Student: The target is a DUF7352 domain-containing protein from Actinomycetes.

Target sequence: MSEIYRYEVPVDDQWHRIELRGEVLHVATRSVNKVELWAVHHADRLALVWDFRVYGTGHPLPADVYHVGTALTGPYVRHLMRRAAS

Starting nanobody: QVQLVESGGGLVQAGGSLRLSCAASGNTFSNNLAGWYRQTPGSQRELVATIDGLTTDYAGNTNYVDSVKGRFTISGDNAKNTVYLQMSSLKPEDTAVYYCNLEVPDRADYREYWYWGQGTQVTVSS

Computed backbone of the complex, before any changes:
Amino acid sequence: MSEIYRYEVPVDDQWHRIELRGEVLHVATRSVNKVELWAVHHADRLALVWDFRVYGTGHPLPADVYHVGTALTGPYVRHLMRRAAS
Amino acid sequence: QVQLVESGGGLVQAGGSLRLSCAASGNTFSNNLAGWYRQTPGSQRELVATIDGLTTDYAGNTNYVDSVKGRFTISGDNAKNTVYLQMSSLKPEDTAVYYCNLEVPDRADYREYWYWGQGTQVTVSS
Repeated sequence: MSEIYRYEVPVDDQWHRIELRGEVLHVATRSVNKVELWAVHHADRLALVWDFRVYGTGHPLPADVYHVGTALTGPYVRHLMRRAAS
Repeated sequence: QVQLVESGGGLVQAGGSLRLSCAASGNTFSNNLAGWYRQTPGSQRELVATIDGLTTDYAGNTNYVDSVKGRFTISGDNAKNTVYLQMSSLKPEDTAVYYCNLEVPDRADYREYWYWGQGTQVTVSS
């Protein structure tokens, strides 16, 4: 069984932990204070634990982070980045 | 240098009210995104309220976390370059350090700037 789940990441300069059981499909936002992602959820797969954080344009990135998607709300640009939690 | 200075915190009994202030220098809240966040020891900082697009003639678009809707009001005064958080019907779970935030989107310099204040303590006793 697989379904598409939605997750939220606050815009707050902090890493947020999310368990996923499938690939990320899309990143968007409907408000200035959070970013949303949709991912496939495969009920019979092992969970992978990721840390997610929203960055602004021009902000320095630490090593070993990977881009997930970029979302826009008016003039505000949200770059969603992830890293392995474990 | 941009500085955000919070004030107005303190000790208050449950059911009471406080007004927090955040004065900015070196940049402006006008046409930018401002917010209040809070943090308890051992936890991550969490959103309380945001205000976007404040001008002299426009009160801005506001957003609140569900736990404070109806009790807290974010507002601004462009002439004083200050953003406020009016807190009423305070509960012990509102106890935290409150941080002011300013986000300036990329414009002429192709960079965004996100600024944080140093925080003001709010303690709500039962």

Tutor: All structures and binding outcomes here are computed predictions, with no experiment behind them.

Student: With each chain numbered sequentially, the first candidate has L33I in the nanobody's CDR1. How does it compare with the start?

Tutor: Predicted binding is reduced, so the start remains the reference, our best design so far. Both residues lie against the target's V32 and Y76, but only leucine makes a backbone hydrogen bond to Y76. The binder's D52 and E103 also lose their hold on that tyrosine. Isoleucine branches nearer the backbone, which may disturb the fit.

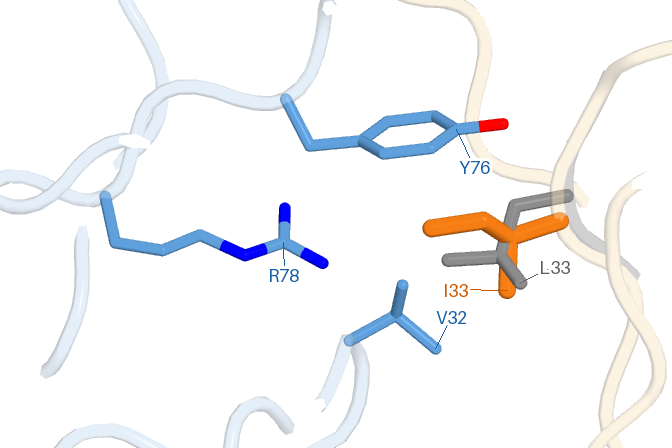
L33I beside target V32, Y76 and R78, with the old side chain gray, the new one orange and target residues blue. Dashes in these pictures mark polar contacts in a single prediction; the text counts only contacts that most of the models share.

Student: What about D52M in CDR2 together with P105L in CDR3?

Tutor: The pair improves predicted binding and becomes the reference. M52 gives up aspartate's hydrogen bond to the target's Y76 but still rests against it, while L105 covers the target's P75 and Y76 as proline did. The binder's E112 gains a salt bridge to the target's R78, though two other contacts lapse. Hydrophobic side chains plausibly suit those two rings, but neither mutation can be credited alone.

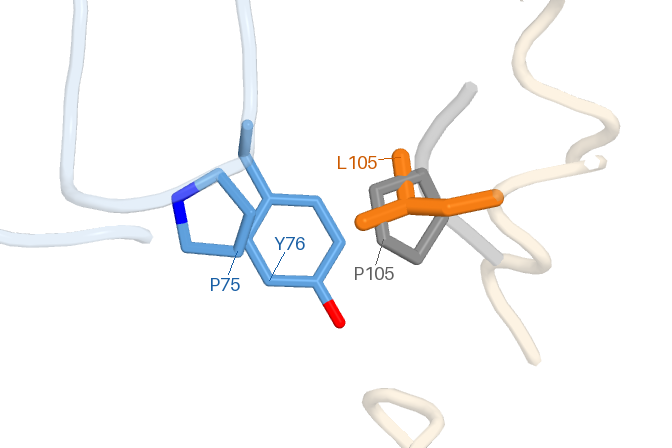
P105L with target P75 and Y76.

Student: And L105F with Y110V, both in CDR3?

Tutor: Predicted binding is reduced. F105 has no lasting contact with the target, where leucine met P75 and Y76. Position 110 only grazes the target's T57 either way, so I suspect the rigid phenyl ring fits poorly.

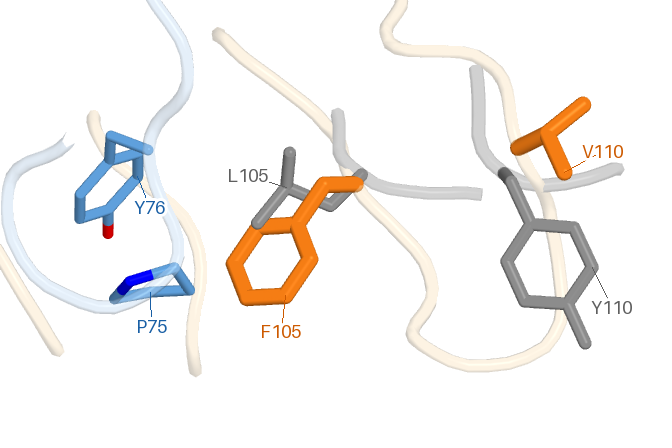
L105F and Y110V, with target P75 and Y76.

Student: How does a candidate with L33E in CDR1 and E103D and R111S in CDR3 fare?

Tutor: Its predicted binding is greatly reduced, and it has no reliable placement on the target. In the reference, L33 meets the target's V32 and Y76, E103 pairs with R78, and R111 lies against G58. A charge at a hydrophobic contact or a shorter reach toward R78 could hurt, but I cannot separate the causes.

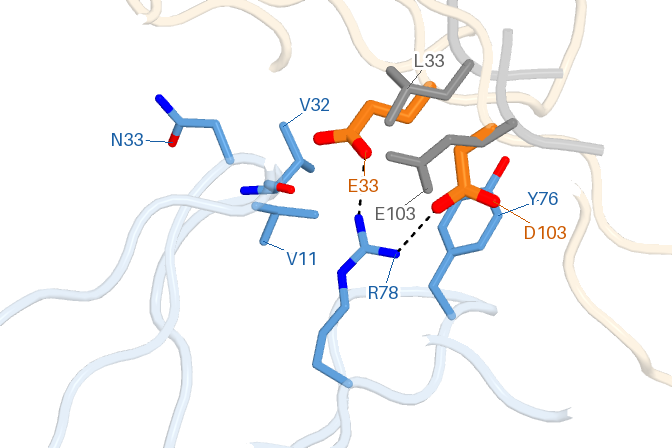
L33E and E103D, with target V11, V32, N33, Y76 and R78.

Student: What does L105F do alone?

Tutor: It sharply reduces predicted binding. Phenylalanine again leaves the target's P75 and Y76. The binder's L33 loses its backbone bond to Y76, and E112 loses its links to the target's V77 and R78. Being hydrophobic is apparently not enough here, and shape matters too. The contacts don't explain why the loss is milder alongside Y110V.

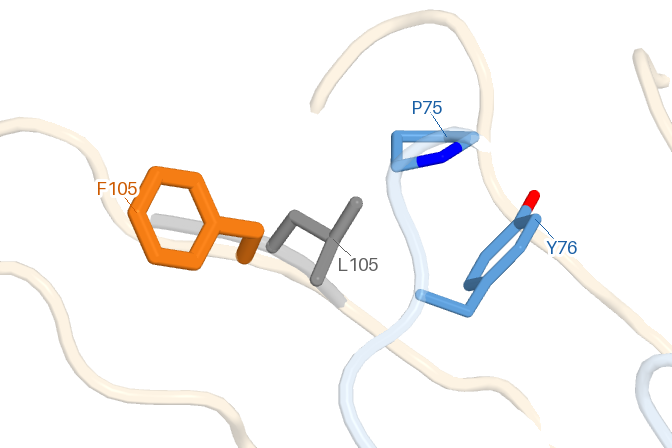
L105F beside target P75 and Y76.

Student: Suppose N32Y in CDR1 is combined with E103W and R111L.

Tutor: Predicted binding is heavily reduced. W103 touches the target's V11, G56, H59, Y76 and R78, but cannot keep the salt bridge. L111 shifts from the target's G58 to T57, and binder position 32 still only brushes Y76. The binder's L33 and R45 also lose hydrogen bonds. Tryptophan's broad contact may come at the expense of polar links, though the other mutations could share the blame.

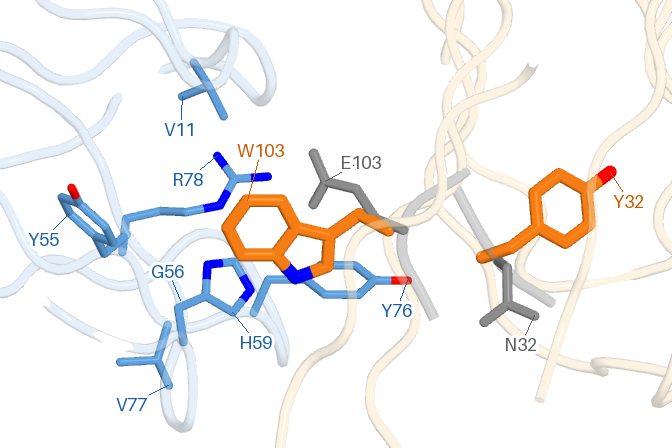
E103W and N32Y, with target V11, Y55, G56, H59, Y76, V77 and R78.

Student: What happens with L105Y, Y110V and W114F, all in CDR3?

Tutor: Predicted binding is greatly reduced, and no trustworthy arrangement of the complex emerges. The reference's W114 nestles among the target's V11, D13, V54, Y55, G56 and H59, a pocket that phenylalanine might underfill. But this candidate also puts an aromatic ring at 105, so either mutation could be responsible.

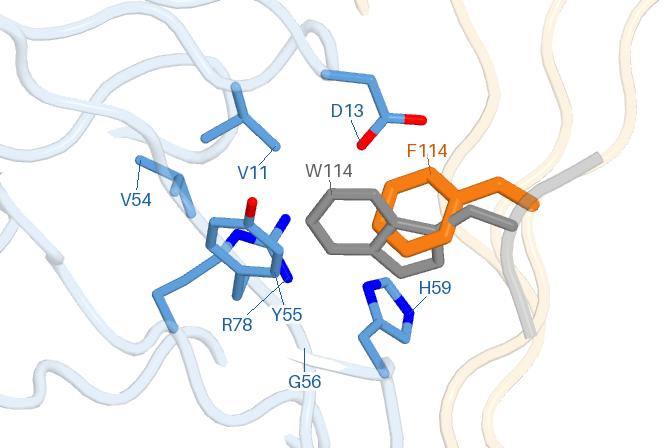
W114F among target V11, D13, V54, Y55, G56, H59 and R78.

Student: And R111Q by itself?

Tutor: Predicted binding is essentially unchanged, and the reference stays. Glutamine lies along the target's G58 as arginine does, which suggests that this contact needs no positive charge.

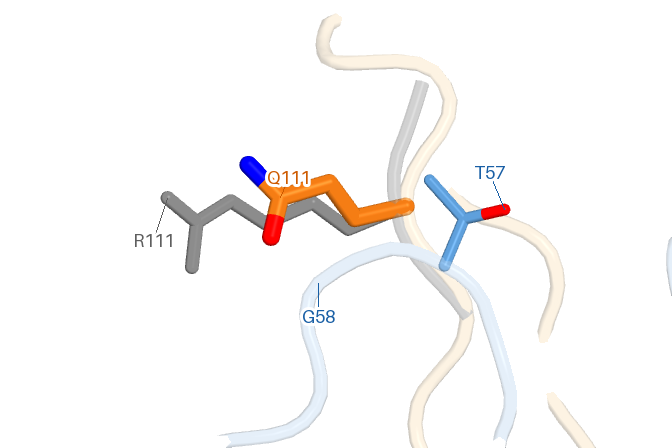
R111Q near target T57 and G58.

Student: What about M52F, in CDR2?

Tutor: This leaves predicted binding about the same, so methionine is kept. Phenylalanine reaches the target's P75 as well as Y76, and the binder's R111 regains a hydrogen bond to the backbone of G58. There seems to be room for a ring here, but the extra contacts bring no clear benefit.

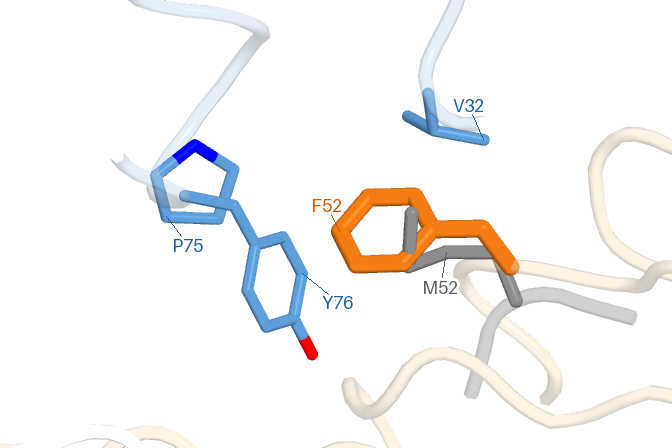
M52F with target V32, P75 and Y76.

Student: How do L105I, A108E and Y110G do together in CDR3?

Tutor: Predicted binding is improved, and all three enter the reference. I105 keeps leucine's contacts with the target's P75 and Y76, position 108 stays clear of the target, and G110 skims T57 as tyrosine did. The contacts don't account for the gain. Isoleucine may fit more snugly, or glycine may let the loop settle, but neither is isolated.

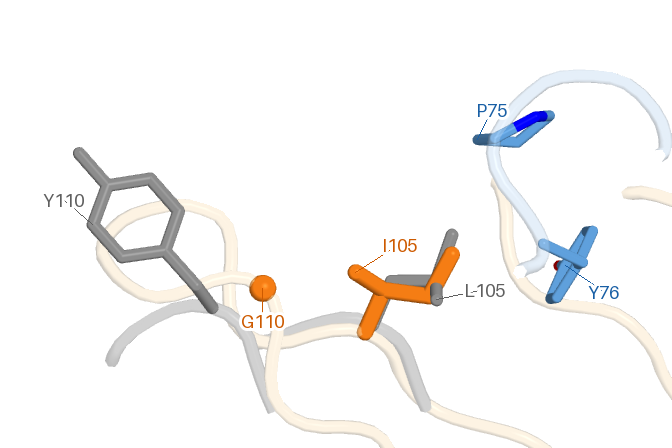
L105I and Y110G, with target P75 and Y76.

Student: What is the effect of W114T?

Tutor: Predicted binding is drastically reduced, with no dependable position for the nanobody. Threonine is much too small to span the target's pocket from V11 and D13 across to V54, Y55, G56 and H59. Since this is the only mutation, the tryptophan looks like an anchor.

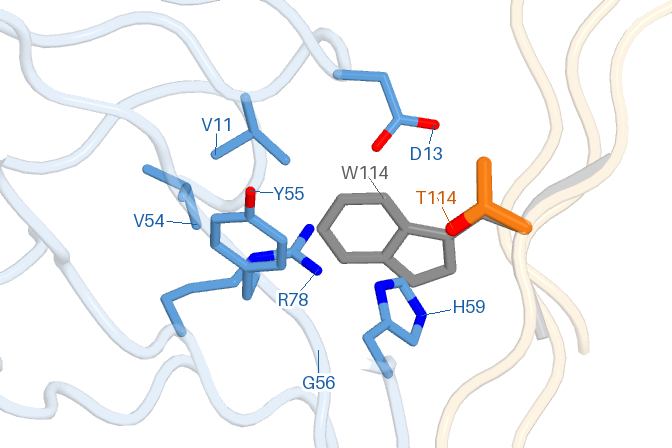
W114T laid onto the earlier design's pose, with target V11, D13, V54, Y55, G56, H59 and R78.

Student: And E103R?

Tutor: Here predicted binding is greatly reduced, and the docking becomes uncertain. E103 forms a salt bridge with the target's R78. Arginine would bring a longer, like-charged side chain to that spot, so repulsion and crowding are likely explanations.

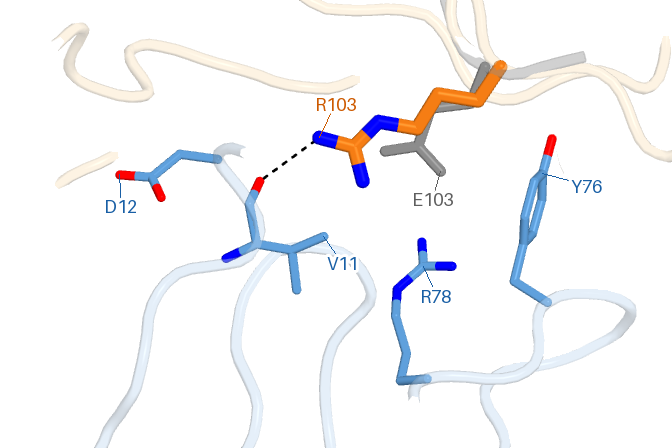
E103R with target V11, D12, Y76 and R78.

Student: What about T50A in CDR2, with G110N and E112Q in CDR3?

Tutor: The combination strongly reduces predicted binding. Q112 preserves glutamate's contact with the target's G56 and its hydrogen bonds to T57, H59 and V77, but loses the salt bridge to R78. A50 gives up a faint contact with the target's N33, and N110 still only grazes T57. The binder's R45 also loses its bond to the backbone of the target's D12. The missing charge at 112 is a reasonable suspect, though it is not tested alone.

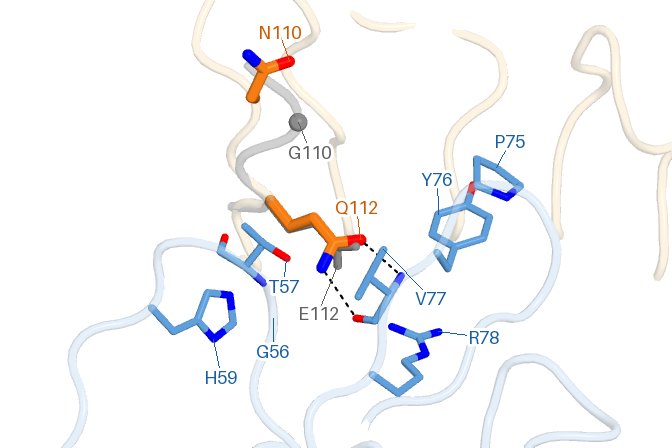
E112Q and G110N, with target G56, T57, H59, P75, Y76, V77 and R78.

Student: How does M52F fare when paired with W114Y?

Tutor: Predicted binding is reduced. F52 again meets the target's P75 and Y76. Y114 hydrogen-bonds to R78, but retains only V11 and H59 of tryptophan's pocket. The binder's E112 loses its salt bridge, and W116 no longer rests against the target's D13. As M52F was neutral in the previous reference, the smaller ring at 114 is the likelier cause.

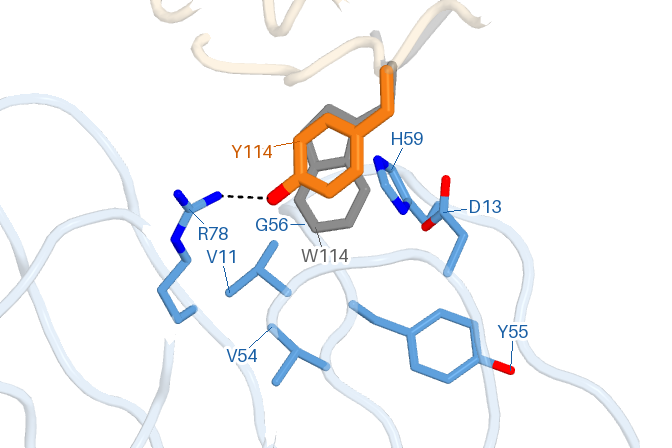
W114Y among target V11, D13, V54, Y55, G56, H59 and R78.

Student: And a candidate with L33P, T50V and I105L?

Tutor: That reduces predicted binding. P33 still touches the target's V32 and Y76 but loses the backbone hydrogen bond, which proline has no amide hydrogen to donate. The binder's N31 makes one to Y76 instead. V50 settles against the target's V32 and N33, and L105 keeps isoleucine's partners. The loss at 33 echoes L33I, although the other two mutations may contribute.

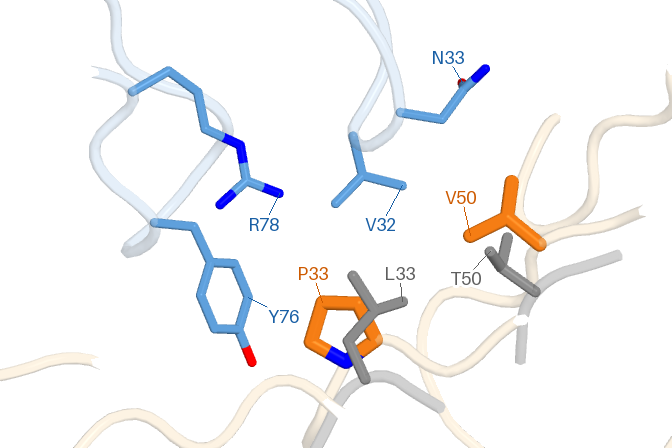
L33P and T50V, with target V32, N33, Y76 and R78.

Student: What does W114R do?

Tutor: Predicted binding is steeply reduced. Arginine gains a salt bridge to the target's D13 and still touches H59, but abandons V11, V54, Y55 and G56. It also puts positive charge near the target's R78. An ion pair apparently cannot replace a broad ring filling this pocket.

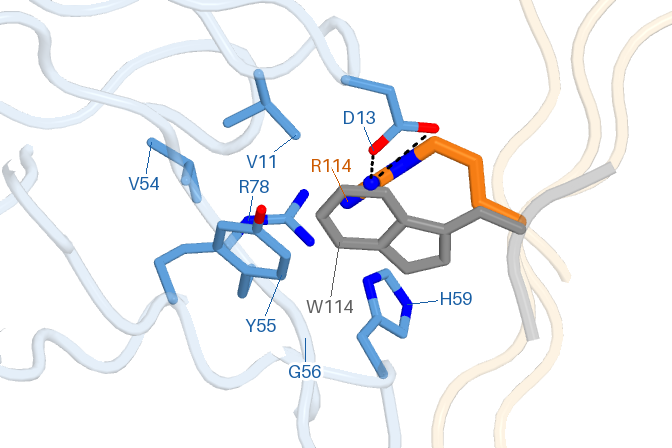
R114 from the W114R mutation, with target V11, D13, V54, Y55, G56, H59 and R78.

Student: What about E103Q?

Tutor: With glutamine, predicted binding is improved, and this candidate becomes the reference. The salt bridge to the target's R78 becomes a hydrogen bond, and Q103 also lies against Y76 and bonds to it through the backbone. With the binder's E112 already pairing with R78, a neutral amide may be easier to bury than a second acid. It keeps a polar link without the bulk of tryptophan or the charge of arginine.

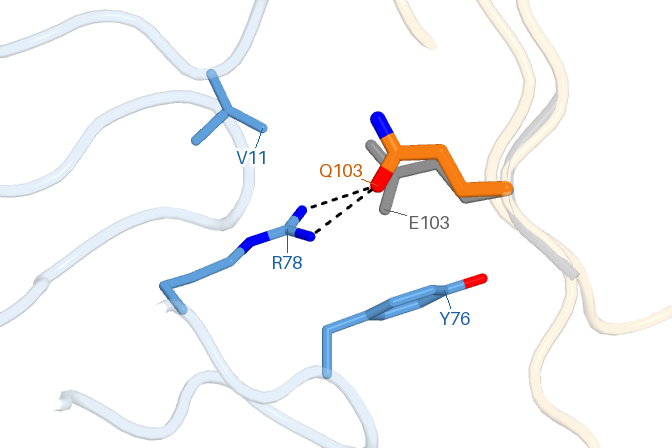
E103Q with target V11, Y76 and R78.

Student: How do L33W, G110R and R111G fare together?

Tutor: Predicted binding is greatly reduced. W33 keeps leucine's contacts with the target's V32 and Y76, including the backbone bond. G111 loses the target's G58, and both it and R110 only brush T57. The binder's T50 loses a hydrogen bond that it makes to the target's N33 in the reference. These modest differences don't fully explain the drop; crowding at 33 or an altered CDR3 shape might.

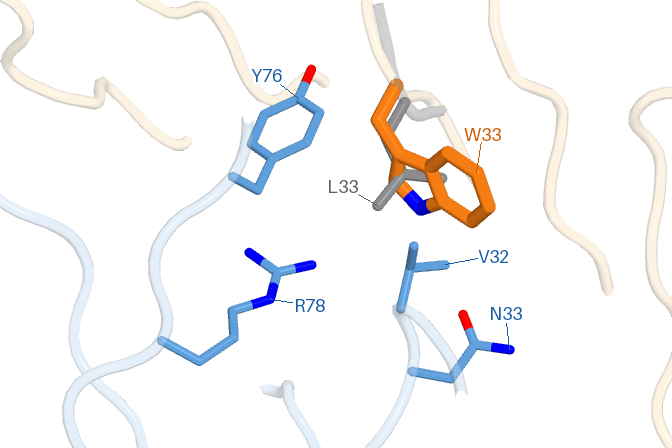
L33W beside target V32, N33, Y76 and R78.

Student: And N31D, in CDR1?

Tutor: Predicted binding is effectively unchanged, so the mutation is not kept. Asparagine has no persistent target contact and aspartate only skims the target's Y76, as expected for a position at the edge of the interface.

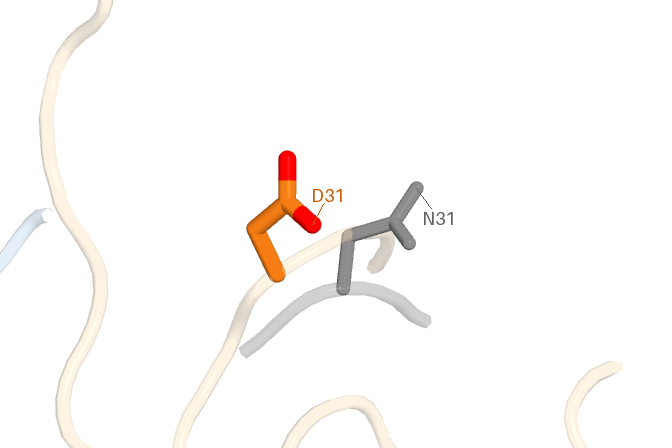
N31D, with no target residue close enough to be drawn.

Student: Which design is best overall?

Tutor: The E103Q candidate, whose predicted binding is greatly improved over the start, with a confidently modelled interface. It carries D52M, E103Q, P105I, A108E and Y110G.

Final sequence: QVQLVESGGGLVQAGGSLRLSCAASGNTFSNNLAGWYRQTPGSQRELVATIMGLTTDYAGNTNYVDSVKGRFTISGDNAKNTVYLQMSSLKPEDTAVYYCNLQVIDREDGREYWYWGQGTQVTVSS

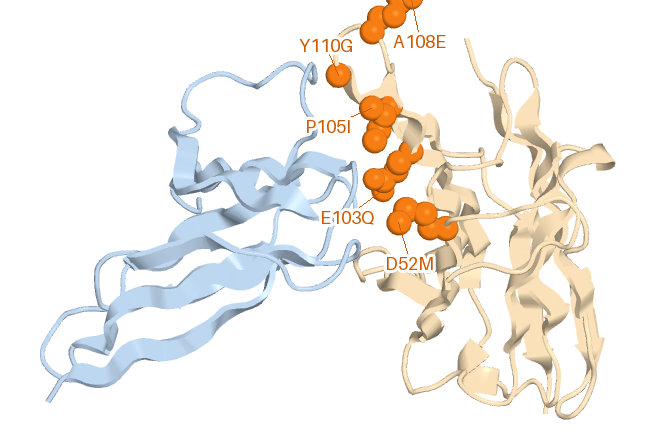
The whole final complex, with the target pale blue, the binder pale orange and side chains that differ from the start as orange spheres.

Student: So what does this target want from a binder?

Tutor: The predictions favor tryptophan at binder position 114, filling the pocket of target V11, D13, V54, Y55, G56 and H59. Around the target's Y76 they favor leucine at 33 with its backbone bond, methionine or phenylalanine at 52, and an aliphatic residue such as isoleucine at 105. For the target's R78, the favored pairing is neutral glutamine at 103 and glutamate at 112, a residue that also ties down the target's T57, H59 and V77.

The binder's framework residues Y37, Q44, R45 and W116 hold the target's stretch from V11 to W15, and L47 meets its N33, though none of them is varied here. Binder positions 31 and 111 tolerate the polar substitutions tried singly.

The predictions argue against a smaller or charged side chain at 114, an aromatic ring at 105, isoleucine or proline at 33, and positive charge near the target's R78. They favor a good fit at these few sites over simply adding contacts.